# Reshaping a nanobody against an anti-sigma factor antagonist

The target is an anti-sigma factor antagonist from Virgisporangium, possibly just one domain of it. The site is a largely helical surface that mixes hydrophobic and polar side chains.

Target sequence: MTVDPGTQLTVQPVGDDVVRVSGELDIRTCERLERMAGALVDNGHRVVLDLGELTFCDSTGLAVLVRLHKRAEAAGGTLVLRSPVPRVHNLLTLTGLTRLFRVE

Starting nanobody, 125 residues: DVQLVESGGGLVNPGGSLRLSCAASGRTSSIDIMGWFRQAPGKEREFVVAIRDGRAYYDAVSLEGRFTISRDNAKNTVYLQINSLRPEDTAVYYCASGNELFEVGDLIVLIPAYWGQGTLVTVSS

The two are predicted to dock like this:
Amino acid sequence: MTVDPGTQLTVQPVGDDVVRVSGELDIRTCERLERMAGALVDNGHRVVLDLGELTFCDSTGLAVLVRLHKRAEAAGGTLVLRSPVPRVHNLLTLTGLTRLFRVE
Amino acid sequence: DVQLVESGGGLVNPGGSLRLSCAASGRTSSIDIMGWFRQAPGKEREFVVAIRDGRAYYDAVSLEGRFTISRDNAKNTVYLQINSLRPEDTAVYYCASGNELFEVGDLIVLIPAYWGQGTLVTVSS
């Protein structure tokens, strides 16, 4: 059994403009999230990324989240980060990005 | 492994200037980027400025050209010159260092590995 690097991150639509993100967001997996969530934020709606099962995020992952935020603003929409686990929330706090993102 | 010590904070009148210093010691050869964050009373810590390879990276929205960063590599020290001080600049200023910095549009993100203890700047009214 071979593990596709993309299976280290699951990006699952779970409702209109709501996406559950599970696993690890890093250089191996970030393009999958950017492509899938990018298509949603470009519509200019309120898009929710449910981060409750996202266990790891590094600088590459943060860069994707920031780019998605800016795409949402450019499209007239909003990106919401839902339920980041303490490790991810602490990373947002440490970098000062809690000011940028709508976190709920 | 790396220690950062800030100095230069204090009480100043509006319109005044301060120069903050941050001296790095320890394993400084592993430090690529140095910079400053600040935390105003009741607010979250925010990025102010960083320097990498002589190039300054500023938070453009909040600074209006009043802040200048410089670095003395021989002394492993960064300086933050703050001019035209305003009451809203009142904050604890933290030196930070790390090896990861990225830009998204006009947004700058420094991922700090080490922090100083902070130096208080109070601008009276």

Residues are numbered sequentially along each chain, not by an antibody scheme. All structures and binding outcomes here are computed, not measured.

The binder initially meets the target mostly through its CDR3 loop, where every replacement below lies. Each round alters the working design, the best so far, and is compared with it.

## Round 1: glutamate 100 to tyrosine

What happens when the binder's Glu100, which only grazes target Ser59, becomes tyrosine? The replacement is expected to enhance affinity greatly and enters the working design.

Tyr100 packs against target Ser59, Thr60 and Ala63 and hydrogen-bonds to Thr60. A ring with a polar tip probably suits these small side chains. The pose also shifts, bringing a salt bridge between binder Asp59 and target Arg99, so the gain may not be purely local.

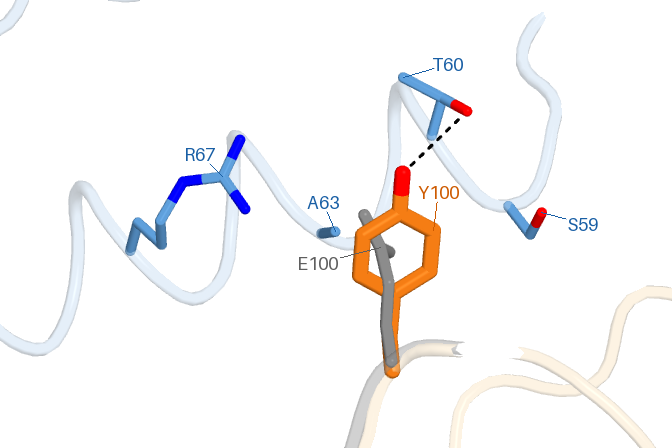
Glutamate 100 (gray, overlaid on the new pose) to tyrosine (orange), with target Ser59, Thr60, Ala63 and Arg67 (blue). These views use one predicted model apiece and draw its polar contacts as dashes; only those that persist from model to model count as bonds in the text.

## Round 2: valine 109 to phenylalanine

How does phenylalanine fare in place of binder Val109, which now rests on target Leu97? The calculation favors it, and it is carried forward.

Phe109 covers target Gly96, Leu97 and Leu100, while binder Ile111 also reaches Leu97. The broader side chain likely buries more of this hydrophobic patch.

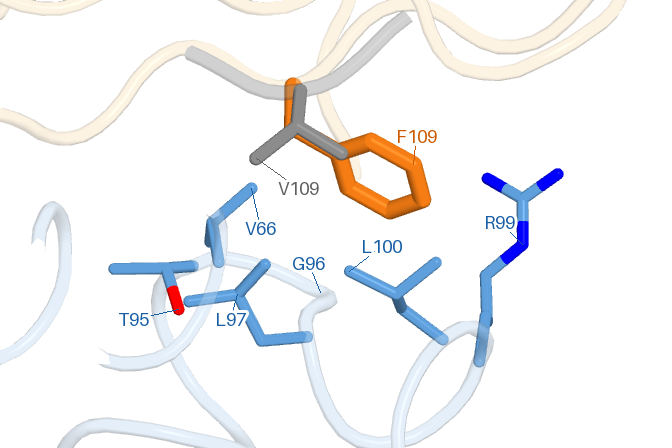
Valine 109 to phenylalanine, beside target Gly96, Leu97 and Leu100.

## Round 3: tyrosine 100 to valine, isoleucine 111 to leucine

What if binder Tyr100, on target Ser59, Thr60 and Ala63, becomes valine while Ile111, on target Ser59, Leu62 and Leu97, becomes leucine? By the model, this variant is far less likely to bind, and it is dropped.

No reliable pose emerges. Losing the ring is a plausible cause, but this pair alone cannot assign blame.

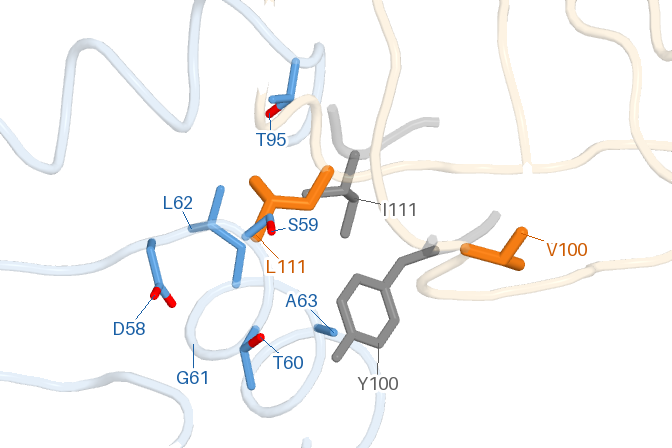
Tyrosine 100 to valine and isoleucine 111 to leucine, overlaid on the earlier pose near target Ser59, Thr60, Leu62 and Ala63.

## Round 4: phenylalanine 109 to isoleucine, leucine 110 to phenylalanine

Binder Phe109 spans target Gly96, Leu97 and Leu100, whereas Leu110 merely brushes target Thr95. What follows from making them isoleucine and phenylalanine, respectively? Predicted affinity is about the same, so the working design stands.

Ile109 retains only Leu97, binder Ile111 loses that leucine, and Phe110 stays peripheral. The contacts do not explain why thinner packing costs nothing overall.

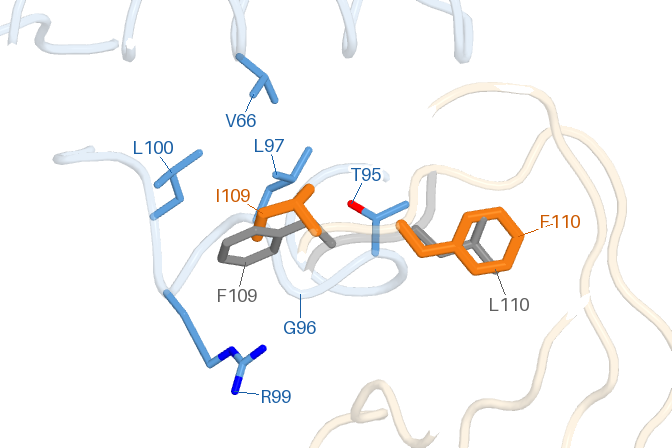
Phenylalanine 109 to isoleucine and leucine 110 to phenylalanine, near target Thr95, Gly96, Leu97 and Leu100.

## Round 5: valine 104 to isoleucine, leucine 110 to phenylalanine

What comes of isoleucine for binder Val104, which touches target Lys70 and Leu100, together with phenylalanine for Leu110, at the edge of target Thr95? The pair is expected to enhance affinity, and both join the working design.

Neither position gains a partner. Isoleucine may fit more snugly against the leucine and the lysine's hydrocarbon stem, but the credit cannot be divided between the replacements.

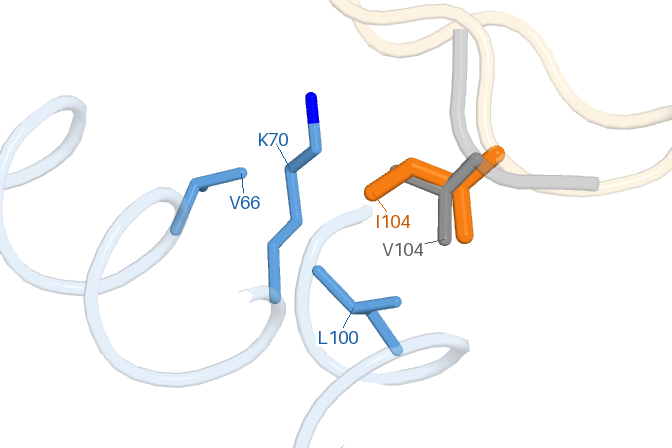
Valine 104 to isoleucine, with target Val66, Lys70 and Leu100.

## Round 6: tyrosine 100 to arginine

Can arginine stand in for binder Tyr100 on target Ser59, Thr60 and Ala63? The calculation strongly disfavors it, and tyrosine stays.

The model cannot place this variant with confidence. Arginine can donate hydrogen bonds, but a flexible, charged chain is probably a poor substitute for a ring on this uncharged patch.

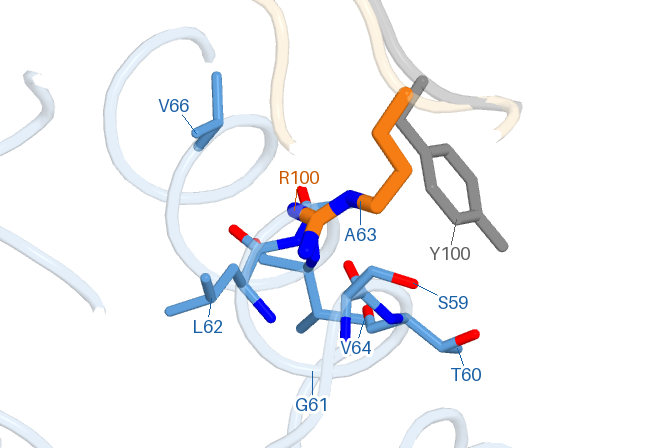
Tyrosine 100 to arginine, overlaid on the earlier pose near target Ser59, Thr60 and Ala63.

## Round 7: isoleucine 111 to threonine

Binder Ile111 lies against target Ser59, Leu62 and Leu97. What does threonine do there? It is expected to reduce affinity sharply and is discarded.

The pose becomes uncertain. Threonine keeps isoleucine's branching but is smaller and polar, which likely leaves the leucines poorly covered.

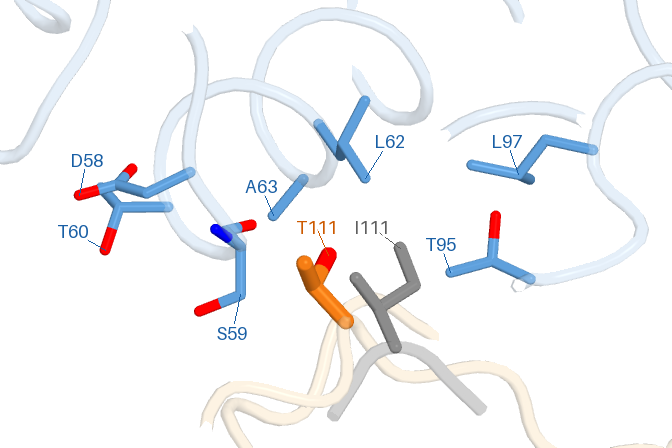
Isoleucine 111 to threonine, overlaid on the earlier pose near target Ser59, Leu62 and Leu97.

## Round 8: phenylalanine 109 to tyrosine

Does it matter if binder Phe109, over target Gly96, Leu97 and Leu100, becomes tyrosine? The calculation is essentially indifferent, and phenylalanine remains.

Tyr109 keeps the same partners. Its hydroxyl seems to be accommodated without adding anything.

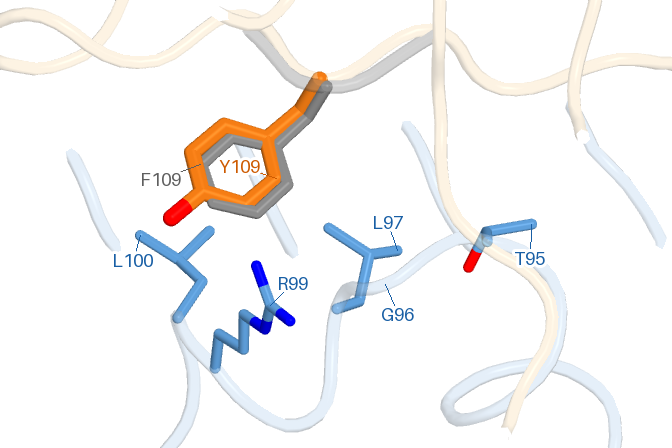
Phenylalanine 109 to tyrosine, beside target Gly96, Leu97 and Leu100.

## Round 9: proline 112 to histidine, alanine 113 to glutamate

Binder Pro112 skims target Ser59 and Thr95, and Ala113 skims Ser59. How do histidine at 112 and glutamate at 113 fare? The model finds binding far less likely, so neither is kept.

His112 packs on Thr95 and Glu113 still hardly meets Ser59, which does not account for the loss. Proline may help shape the loop, or the new charge may be unwelcome.

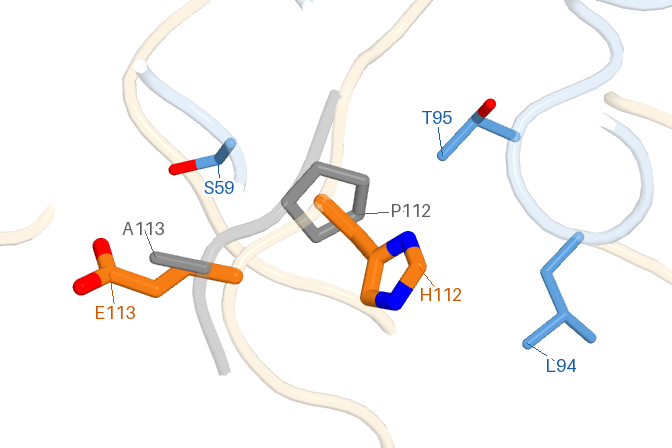
Proline 112 to histidine and alanine 113 to glutamate, near target Ser59, Leu94 and Thr95.

## Round 10: tyrosine 100 to glutamate, phenylalanine 102 to isoleucine

What if binder Tyr100, on target Ser59, Thr60 and Ala63, reverts to glutamate while Phe102, on target Ala63, Val66 and Arg67, becomes isoleucine? The combination is strongly disfavored by the calculation and set aside.

Glu100 holds only Ala63 and Ile102 misses Arg67. A new backbone hydrogen bond between binder Glu103 and target Lys70 evidently does not compensate. Given round 1, the reversion could explain much of the loss.

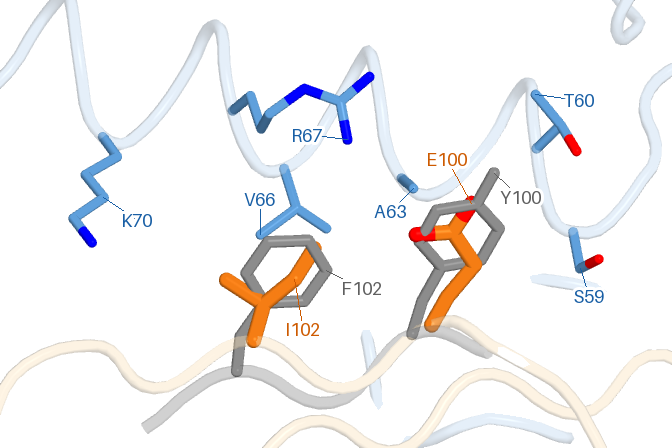
Tyrosine 100 to glutamate and phenylalanine 102 to isoleucine, near target Thr60, Ala63, Val66 and Arg67.

## Round 11: tyrosine 100 to tryptophan

How does tryptophan compare with binder Tyr100, which packs on target Ser59, Thr60 and Ala63 and hydrogen-bonds to Thr60? It is expected to reduce affinity and is not adopted.

Trp100 preserves the packing but lacks the hydrogen bond. The penalty is milder than arginine's, suggesting that both the ring and the bond contribute.

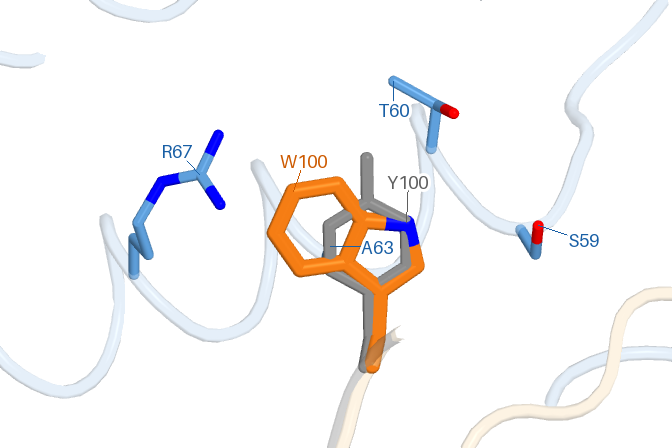
Tyrosine 100 to tryptophan, with target Ser59, Thr60 and Ala63.

## Round 12: isoleucine 111 to serine

What happens with serine in place of binder Ile111, against target Ser59, Leu62 and Leu97? Binding becomes far less likely, by the model, and isoleucine stays.

As with threonine, no dependable pose is found. The position appears to need hydrophobic bulk.

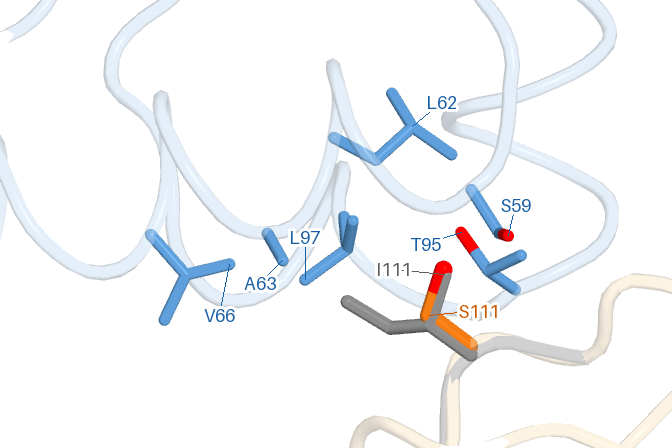
Isoleucine 111 to serine, overlaid on the earlier pose near target Ser59, Leu62 and Leu97.

## Round 13: isoleucine 111 to leucine

And if binder Ile111, on target Ser59, Leu62 and Leu97, becomes leucine alone? Expected affinity hardly moves, leaving the working design unchanged.

Leu111 keeps both target leucines and trades Ser59 for Ala63 and Thr95. Size and hydrophobicity seem to matter more than branching, which casts suspicion on the valine in round 3.

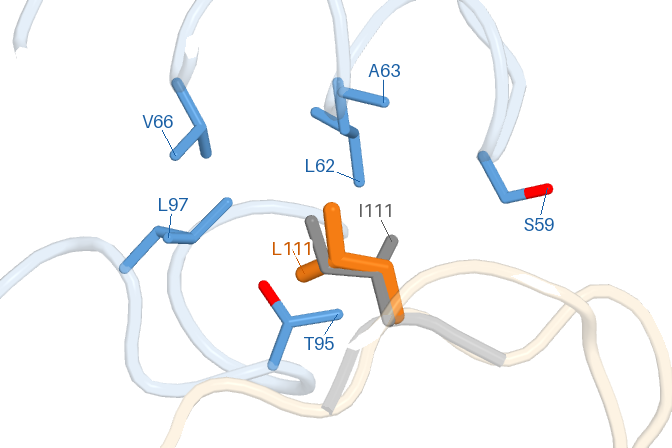
Isoleucine 111 to leucine, among target Leu62, Ala63, Thr95 and Leu97.

## Round 14: tyrosine 100 to leucine

Can leucine take over from binder Tyr100 at target Ser59, Thr60 and Ala63? A large loss of affinity is expected, and the replacement is rejected.

Leu100 makes no lasting contact with the target. The pose shifts, and binder Phe102 and Ile104 lose target Arg67 and Lys70, respectively. Hydrophobicity alone apparently cannot hold this part of the loop in place.

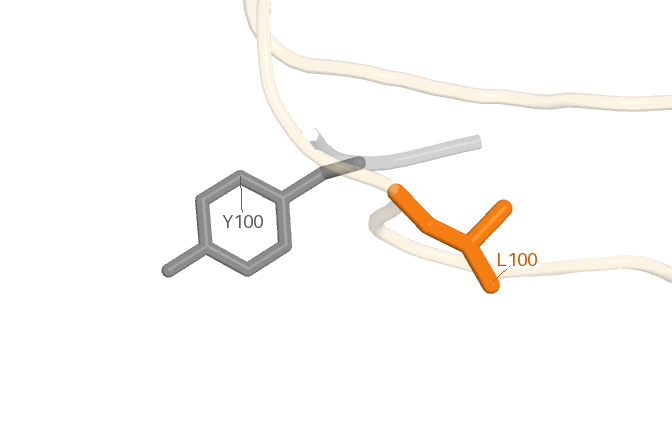
Tyrosine 100 to leucine, with the old binder overlaid on the new pose and no target residue near enough to draw.

## Round 15: tyrosine 100 to valine

What does valine alone do in place of binder Tyr100, on target Ser59, Thr60 and Ala63? The calculation disfavors it heavily, so tyrosine is retained.

The model settles on no trustworthy pose. Valine probably lacks the reach, and its side chain cannot hydrogen-bond. This replacement is enough to account for round 3.

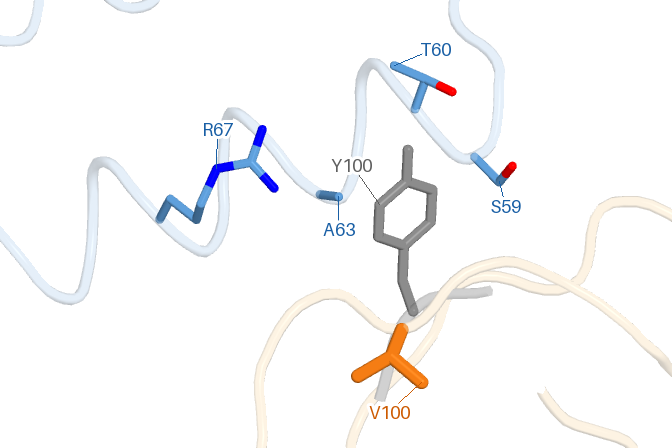
Tyrosine 100 to valine, overlaid on the earlier pose near target Ser59, Thr60 and Ala63.

## Round 16: phenylalanine 102 to glutamine

Binder Phe102 rests on target Ala63, Val66 and Arg67. How does glutamine fare there? It is expected to reduce affinity greatly and is not kept.

Gln102 holds Val66 and hydrogen-bonds to target Lys70, but gives up Ala63 and Arg67. Binder Tyr100 also loses target Ser59 and Thr60, hydrogen bond included. The phenylalanine ring probably both covers the helix and helps position the tyrosine.

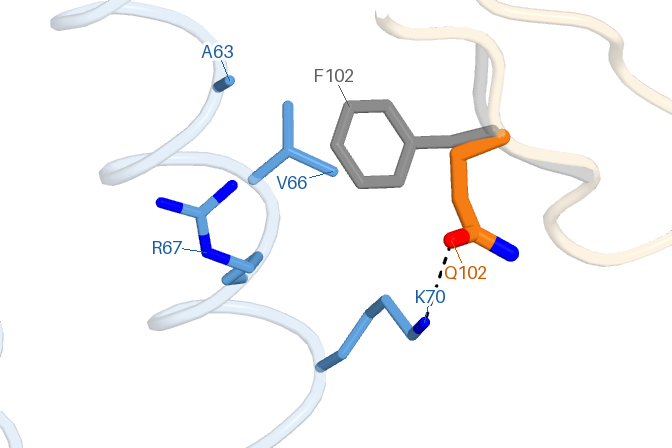
Phenylalanine 102 to glutamine, near target Ala63, Val66, Arg67 and Lys70.

## The resulting design

The best design comes from round 5 and carries Tyr100, Ile104, Phe109 and Phe110. It has a confidently predicted interface and, by the model, is far more likely to bind than the starting nanobody.

Final sequence: DVQLVESGGGLVNPGGSLRLSCAASGRTSSIDIMGWFRQAPGKEREFVVAIRDGRAYYDAVSLEGRFTISRDNAKNTVYLQINSLRPEDTAVYYCASGNYLFEIGDLIFFIPAYWGQGTLVTVSS

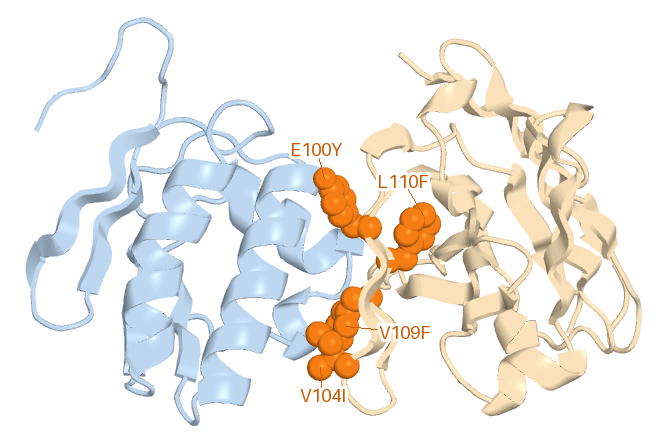
The final complex, with the target pale blue, the binder pale orange and side chains that differ from the start as orange spheres.

## What this target wants from a binder

The predictions favor a CDR3 that lays aromatic and aliphatic side chains across the helices, while framework Glu44 and Arg45 rest on target Thr93 and Leu94.

At binder position 100 they favor tyrosine, covering target Ser59, Thr60 and Ala63 and hydrogen-bonding to Thr60. At 102 they favor phenylalanine, over target Ala63, Val66 and Arg67. Position 111 suits isoleucine or leucine against target Leu62 and Leu97, and 109 suits phenylalanine or tyrosine over target Gly96, Leu97 and Leu100. Isoleucine at 104, against target Lys70 and Leu100, is favored together with the peripheral Phe110.

The predictions argue against charged or aliphatic residues at binder position 100, and less strongly against tryptophan there. They also disfavor glutamine at 102, small polar residues at 111, and histidine at 112 combined with glutamate at 113.